# Edits to a minibinder against a *Triparma laevis* phosphatase

The target was a magnesium-dependent phosphatase from *Triparma laevis*.

Target sequence: MSTSRSLPSTIIFDLDDCLWSPEMYTLNSKPTKPITGELGTKGSGVIGVSNGSDTVKLFPSALKVCQRIAEGEFPNVTFGLASSSEEPTYSKSCLSGLDILPGLKMNELFPIQAIGRTRGLTSRKTTHFASLKKQHPEMVFSDTLFFDDCNWGDHVGDLNTSLGVKGIRTPNGLTEEEFEMGLDLFK

Starting binder: QSRLAILREGLAKEQMKKRKAEERIAKYRAGGGTEENREALRIQLFILREEEATIAQIRAMIRALQ

Predicted complex (target, then binder):
Amino acid sequence: MSTSRSLPSTIIFDLDDCLWSPEMYTLNSKPTKPITGELGTKGSGVIGVSNGSDTVKLFPSALKVCQRIAEGEFPNVTFGLASSSEEPTYSKSCLSGLDILPGLKMNELFPIQAIGRTRGLTSRKTTHFASLKKQHPEMVFSDTLFFDDCNWGDHVGDLNTSLGVKGIRTPNGLTEEEFEMGLDLFK
Amino acid sequence: QSRLAILREGLAKEQMKKRKAEERIAKYRAGGGTEENREALRIQLFILREEEATIAQIRAMIRALQ
């Protein structure tokens, strides 16, 4: 008797150095200017958001994963964001500006979001996950997959120990291989 | 990359974040007394306190490995 592959009910991403670069804290001003280009093989759209000196872009594999989400590959999974950004207004500007598919903004993929360090959010992502649980009370932490760059600290380890969240570290931005490794944790 | 090298890179990054918070604090103090500026200042002061604690933590972790 074969068992069907199960998916986590919830998938949460970090932003900076996980889905996009550069990190928001390095920018001198809010990125607002759309930069048009090719959305992989999916047509034209806004591929970057610029402040004149820096342009924020998704990693190529992050764009591909977001396109898979947008095209309905995961119909029963809730997607969200957990970012301890020092400049949440910059993050929100990029979410509103970047396209995933022509005419589909990145912000539209993530119905639950905890971004910044205000109103109970700190540098520790357990505070962000508490906010996400409030936004989505059906969220079960042990049935949740998290992606974070974890470049010096270990948010993945902390969330696993504290809440039972499973995660994959993406030190050089999300790759398709890392995304699949994350899904495989729930087989 | 060794654990010590990862921590040293993290320390440099958090020190940069601290410097950015200090720059923003100076900006909002110079920008006048609007409620928007006061809230922005409050947030950056909170971030600065967090960065100072994080830097101290990383330094302690580095010392423990040496």

All structures and changes in binding described here were computed, not measured.

## Q to R at position 57, I to L at position 58

Swapping Q to R at position 57 and I to L at position 58 increased predicted affinity. On the binder's second helix, L58 lay against the target's W152, as I58 had, and R57 grazed that ring where Q57 had made no steady contact. The pair may have covered the tryptophan better, though neither swap could be credited alone. This candidate became the current lead.

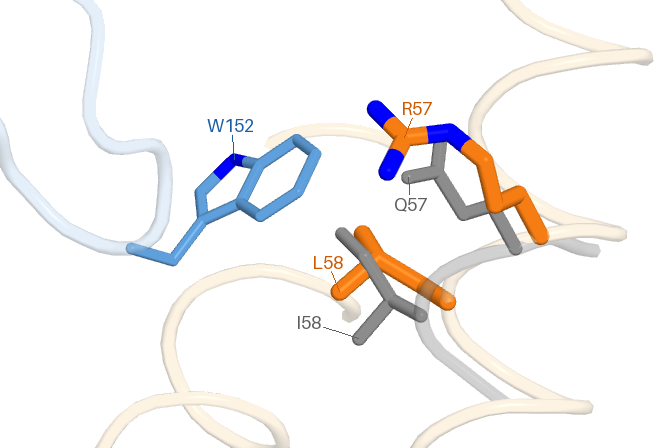
Q to R at position 57 and I to L at position 58, with old side chains gray, new ones orange and the target's W152 blue. Here and below, any dashes link polar atoms that lie close in one sampled model; a bond that most other predictions lack is treated as absent in the text.

## T to N at position 54

With T to N at position 54, predicted affinity held about level. Both small polar side chains rested against the target's W152 from the second helix, suggesting that this contact did not require threonine's methyl group. T54 stayed.

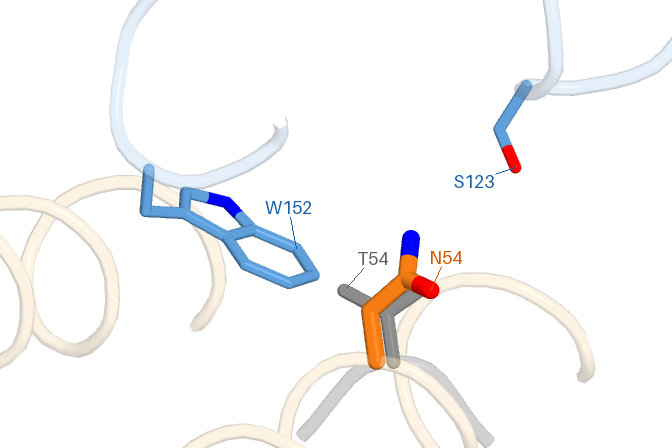
T to N at position 54, with the target's S123 and W152.

## E to S at position 36

The swap of E to S at position 36 left the binder about as likely to bind, by the model. Neither residue made steady contact with the target from this part of the second helix, which probably explained why the charge mattered little. E36 was kept.

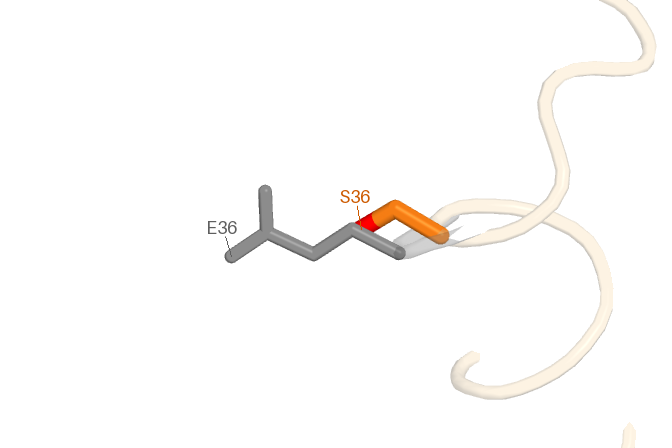
E to S at position 36, with no target residue near enough to draw.

## E to D at position 51

Predicted affinity increased with E to D at position 51. On the second helix, E51 had formed a salt bridge with the target's R117 while sitting near the like charge of its E86. The shorter D51 remained near E86 and lacked the bridge in this structure. Meanwhile, the target's E86 traded a salt bridge with the binder's K17 for one with the binder's R24, which stopped resting against the target's E87.

The rearranged charges may have fitted better, but the contacts gave no clear explanation. D51 entered the current lead.

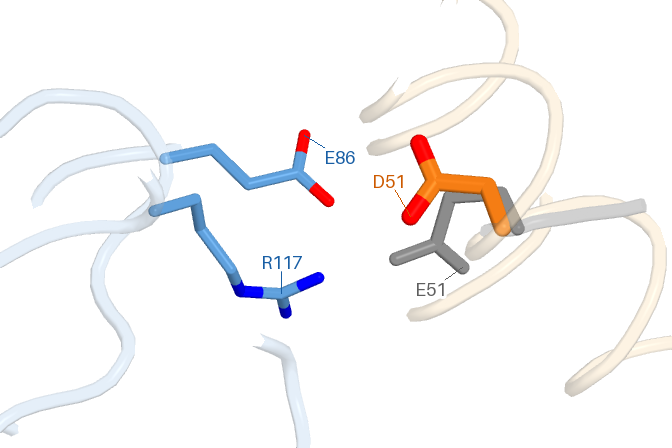
E to D at position 51, with the target's E86 and R117.

## E to M at position 14

Changing E to M at position 14 sharply decreased predicted affinity. In the current lead, E14 on the first helix had no steady target contact. M14 settled against the target's W152, as did the binder's K13 and K17, and K17 regained its bridge to the target's E86.

However, the binder's R3 lost a hydrogen bond to the W152 backbone, its I6 left that residue, and its K13 left the target's Y25. The new hydrophobic contact may have pulled the helix from a better position. E14 remained.

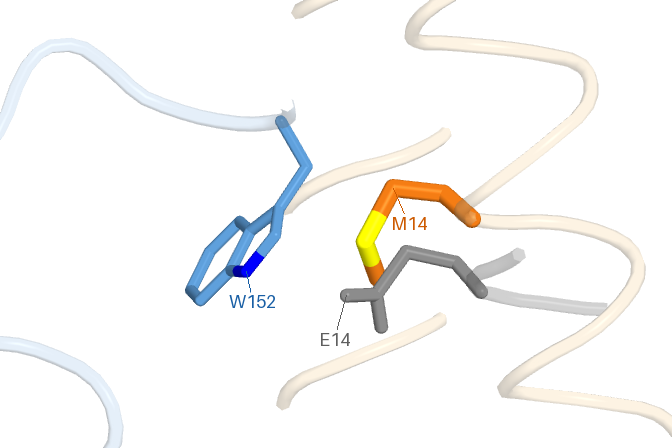
E to M at position 14, with the target's W152.

## Q to N at position 44

Q to N at position 44 made the binder more likely to bind, by the model. Neither amide, on the second helix, touched the target steadily, so direct contacts did not explain the gain. This candidate became the current lead, and in its structure the binder's D51 did form a salt bridge with the target's R117.

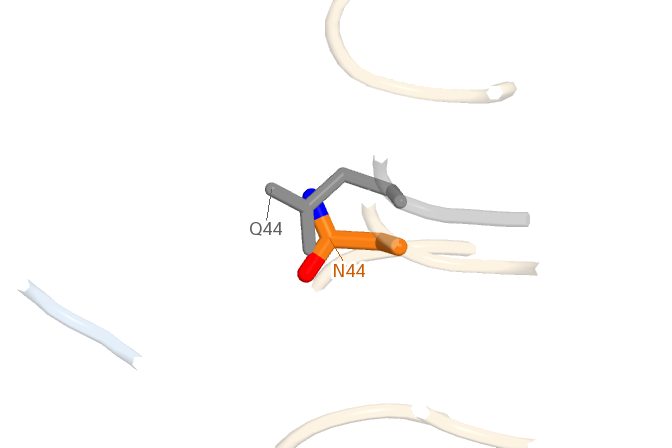
Q to N at position 44, with no target residue close enough to show.

## K to L at position 17, D to Y at position 51

Together, K to L at position 17 and D to Y at position 51 caused a large decrease in predicted affinity. K17, on the first helix, had lain against the target's Y25 and E86, near its R117, while D51 had paired with R117. The candidate could not be placed reliably. Two uncharged side chains probably suited this charged patch poorly, though their effects could not be separated. Neither was kept.

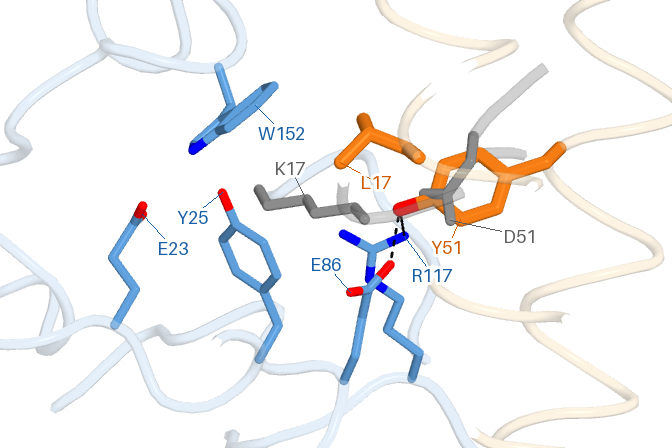
K to L at position 17 and D to Y at position 51, with the target's E23, Y25, E86, R117 and W152.

## L to V at position 58

Predicted affinity was essentially unchanged by L to V at position 58. Valine still reached the target's W152, as isoleucine and leucine had, suggesting some latitude in the size of an aliphatic side chain here. The current lead retained L58.

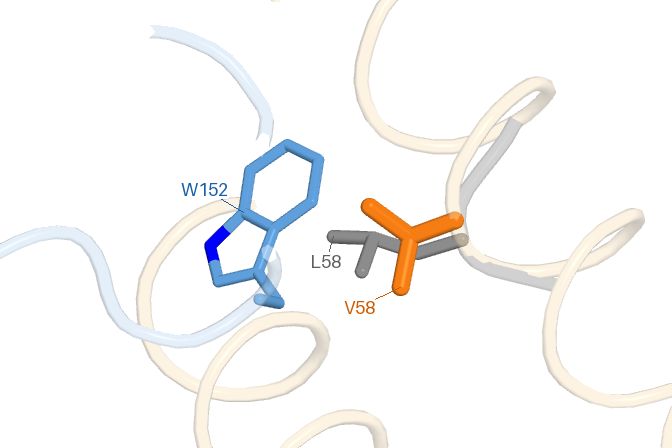
L to V at position 58, with the target's W152.

## I to H at position 47

After I to H at position 47, the binder was far less likely to bind, by the model. I47 had nestled from the second helix against the target's E86 and R117, whereas the histidine candidate had no dependable placement. A flat, polar ring may have fitted poorly against the carbon stems of those charged side chains. I47 stayed.

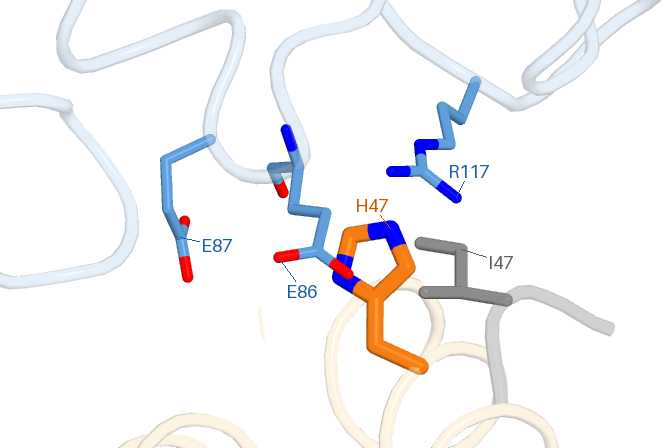
I to H at position 47, with the target's E86, E87 and R117.

## E to S at position 50

Swapping E to S at position 50 decreased predicted affinity steeply. From the second helix, E50 had formed a salt bridge with the target's R117, touched its T122 and S123, and hydrogen-bonded to both the backbone and side chain of S123. Short, neutral serine presumably could not sustain this network, and the binder's position became uncertain. The swap was dropped.

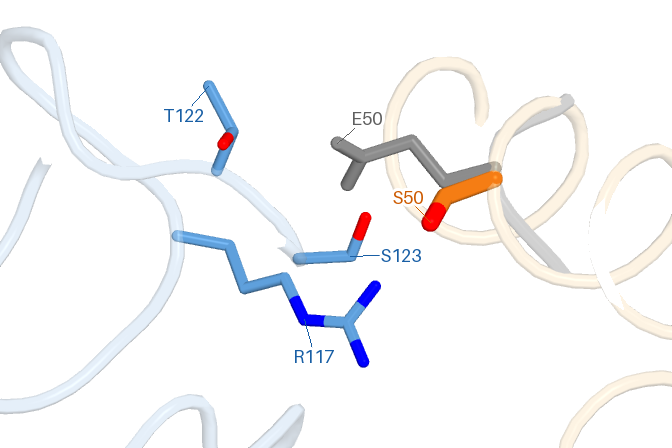
E to S at position 50, with the candidate overlaid on the earlier design's pose beside the target's R117, T122 and S123.

## E to Q at position 50

E to Q at position 50 also brought a large decrease in predicted affinity. The binder adopted a different pose, in which Q50 hydrogen-bonded to the backbone of the target's S21 instead of engaging R117, T122 and S123. Since glutamine nearly matches glutamate in size, the original site appeared to need the carboxylate itself. E50 was retained.

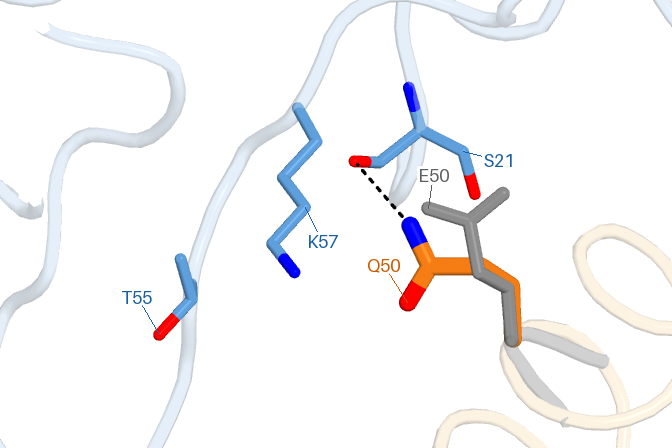
E to Q at position 50, with the old binder overlaid on the new pose beside the target's S21, T55 and K57.

## K to R at position 20

With K to R at position 20, the candidate was about as likely to bind as the current lead, by the model. K20, on the first helix, had only brushed the target's Y25, T26 and N28. R20 hydrogen-bonded to N28 and to the backbone of the target's T26 and L27. Possibly offsetting this, the binder's E14 came near the like-charged target E86, and its I6 lost contact with the target's N151. K20 remained.

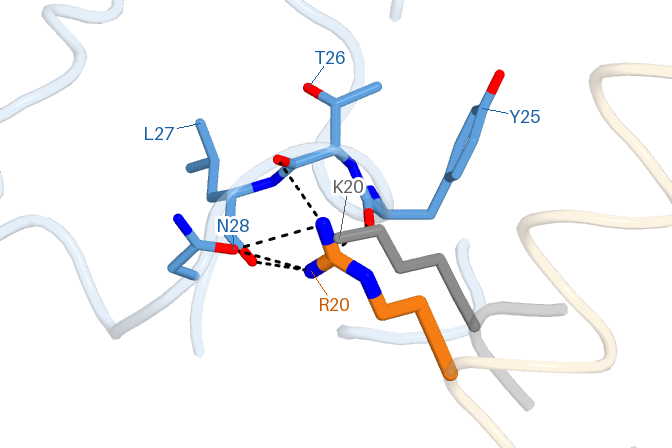
K to R at position 20, with the target's Y25, T26, L27 and N28.

## R to S at position 24, R to W at position 57

Predicted affinity decreased greatly with R to S at position 24 and R to W at position 57. In the current lead, R24 on the first helix formed salt bridges with the target's E86 and E87, and R57 with its D154. The candidate had no trustworthy pose. Losing positive partners for these acids was a plausible cause, but each swap's share was unknown. Both arginines stayed.

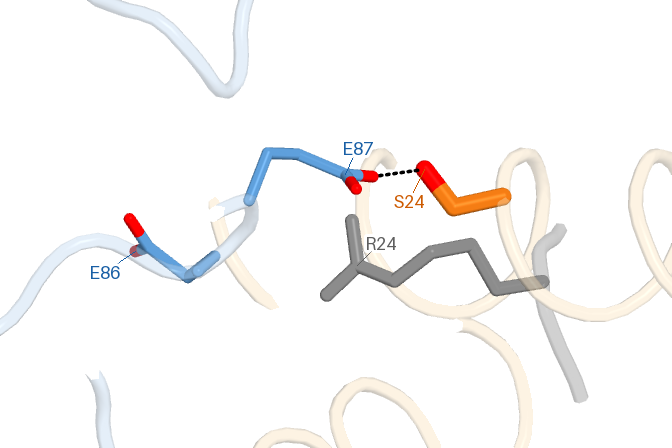
R to S at position 24, with the target's E86 and E87.

## K to L at position 17, I to V at position 47

Combining K to L at position 17 with I to V at position 47 made the binder much less likely to bind, by the model. K17 had touched the target's Y25 and E86, and I47 its E86 and R117. No reliable arrangement emerged with the replacements. Removing a charge and shortening a side chain may have weakened the fit around E86. L17 had now appeared in two steep declines, but never alone, so its role remained uncertain. Neither swap was adopted.

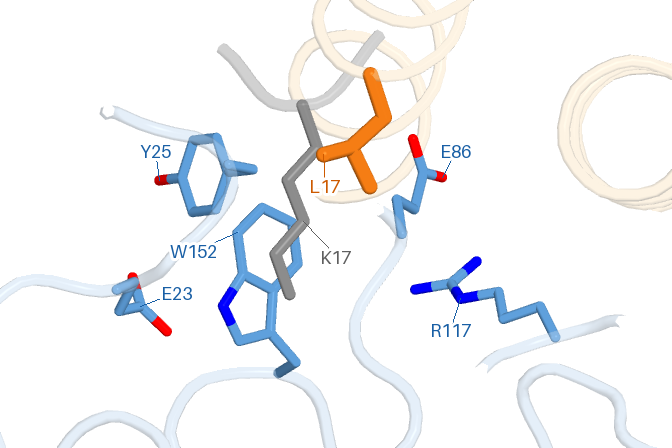
K to L at position 17, with the target's E23, Y25, E86, R117 and W152.

## G to Q at position 10, L to F at position 58

G to Q at position 10 with L to F at position 58 produced a steep decrease in predicted affinity. On the first helix, G10 had skimmed the target's W152, while Q10 hydrogen-bonded to the backbone of its N151. F58 lost leucine's steady contact with W152. The binder's I6 left both N151 and W152, and its K13 gave up a salt bridge with the target's D17 while gaining contact with W152. Added bulk at either position may have disturbed the fit around the tryptophan. Both swaps were discarded.

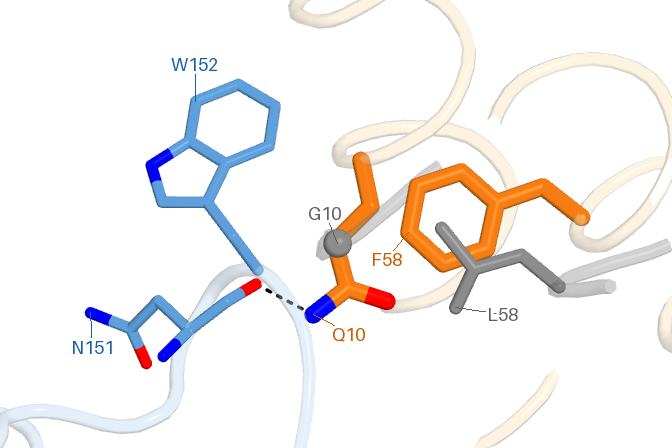
G to Q at position 10 and L to F at position 58, with the target's N151 and W152.

## D to R at position 51

D to R at position 51 left the binder far less likely to bind, by the model. D51 had paired with the target's R117 despite the nearby target E86, and the arginine candidate could not be positioned with confidence. A long, positive side chain may have crowded and repelled R117, outweighing any attraction to E86. D51 stayed.

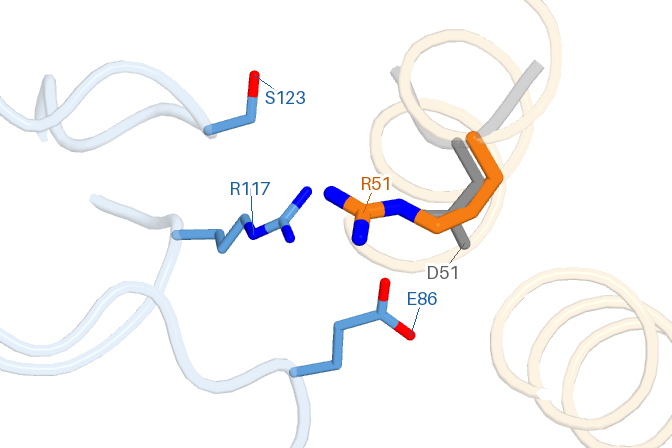
D to R at position 51, with the candidate overlaid on the earlier design's pose beside the target's E86, R117 and S123.

## The final design

The best design carried Q to N at position 44, E to D at position 51, Q to R at position 57 and I to L at position 58. Its predicted affinity was far higher than the starting binder's, and its interface was modelled with confidence.

Final binder: QSRLAILREGLAKEQMKKRKAEERIAKYRAGGGTEENREALRINLFILREDEATIARLRAMIRALQ

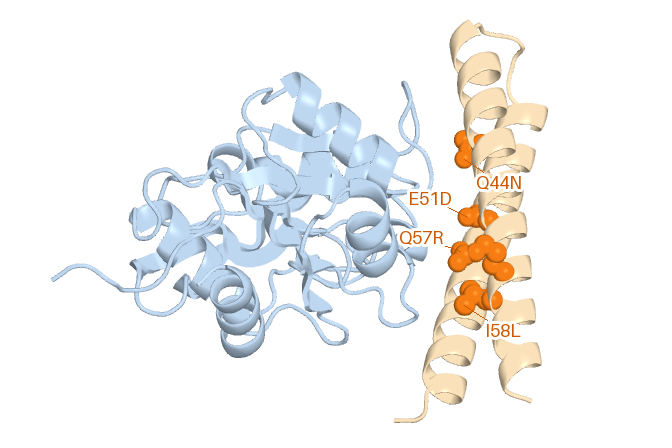
The final complex, with the target pale blue, the binder pale orange and side chains that differ from the start shown as orange spheres.

## What the predictions favored against this target

Around the target's R117, the predictions favored glutamate at binder position 50, where it also hydrogen-bonded to the target's S123, a short acid at 51, and isoleucine at 47. N44 was preferred to glutamine for reasons the contacts did not reveal.

The target's acids were met by positive binder residues: K13 for D17 and E23, K17 and R24 for E86, R24 also for E87, and R57 for D154. Support for these came from modelled contacts or paired swaps only.

The target's W152 was surrounded by the binder's I6, T54, L58 and M61, with R3 bonding to its backbone. Asparagine served about equally well at 54, as did valine at 58. The binder's M16, I43 and F46, all untested, added hydrophobic contact with the target's Y25, T118 and T122, respectively.

The predictions disfavored neutralizing position 50, reversing the charge at 51, histidine at 47, methionine at 14, and enlarging 10 and 58 together. New contacts were no guarantee of higher predicted affinity when existing ones were lost along the way.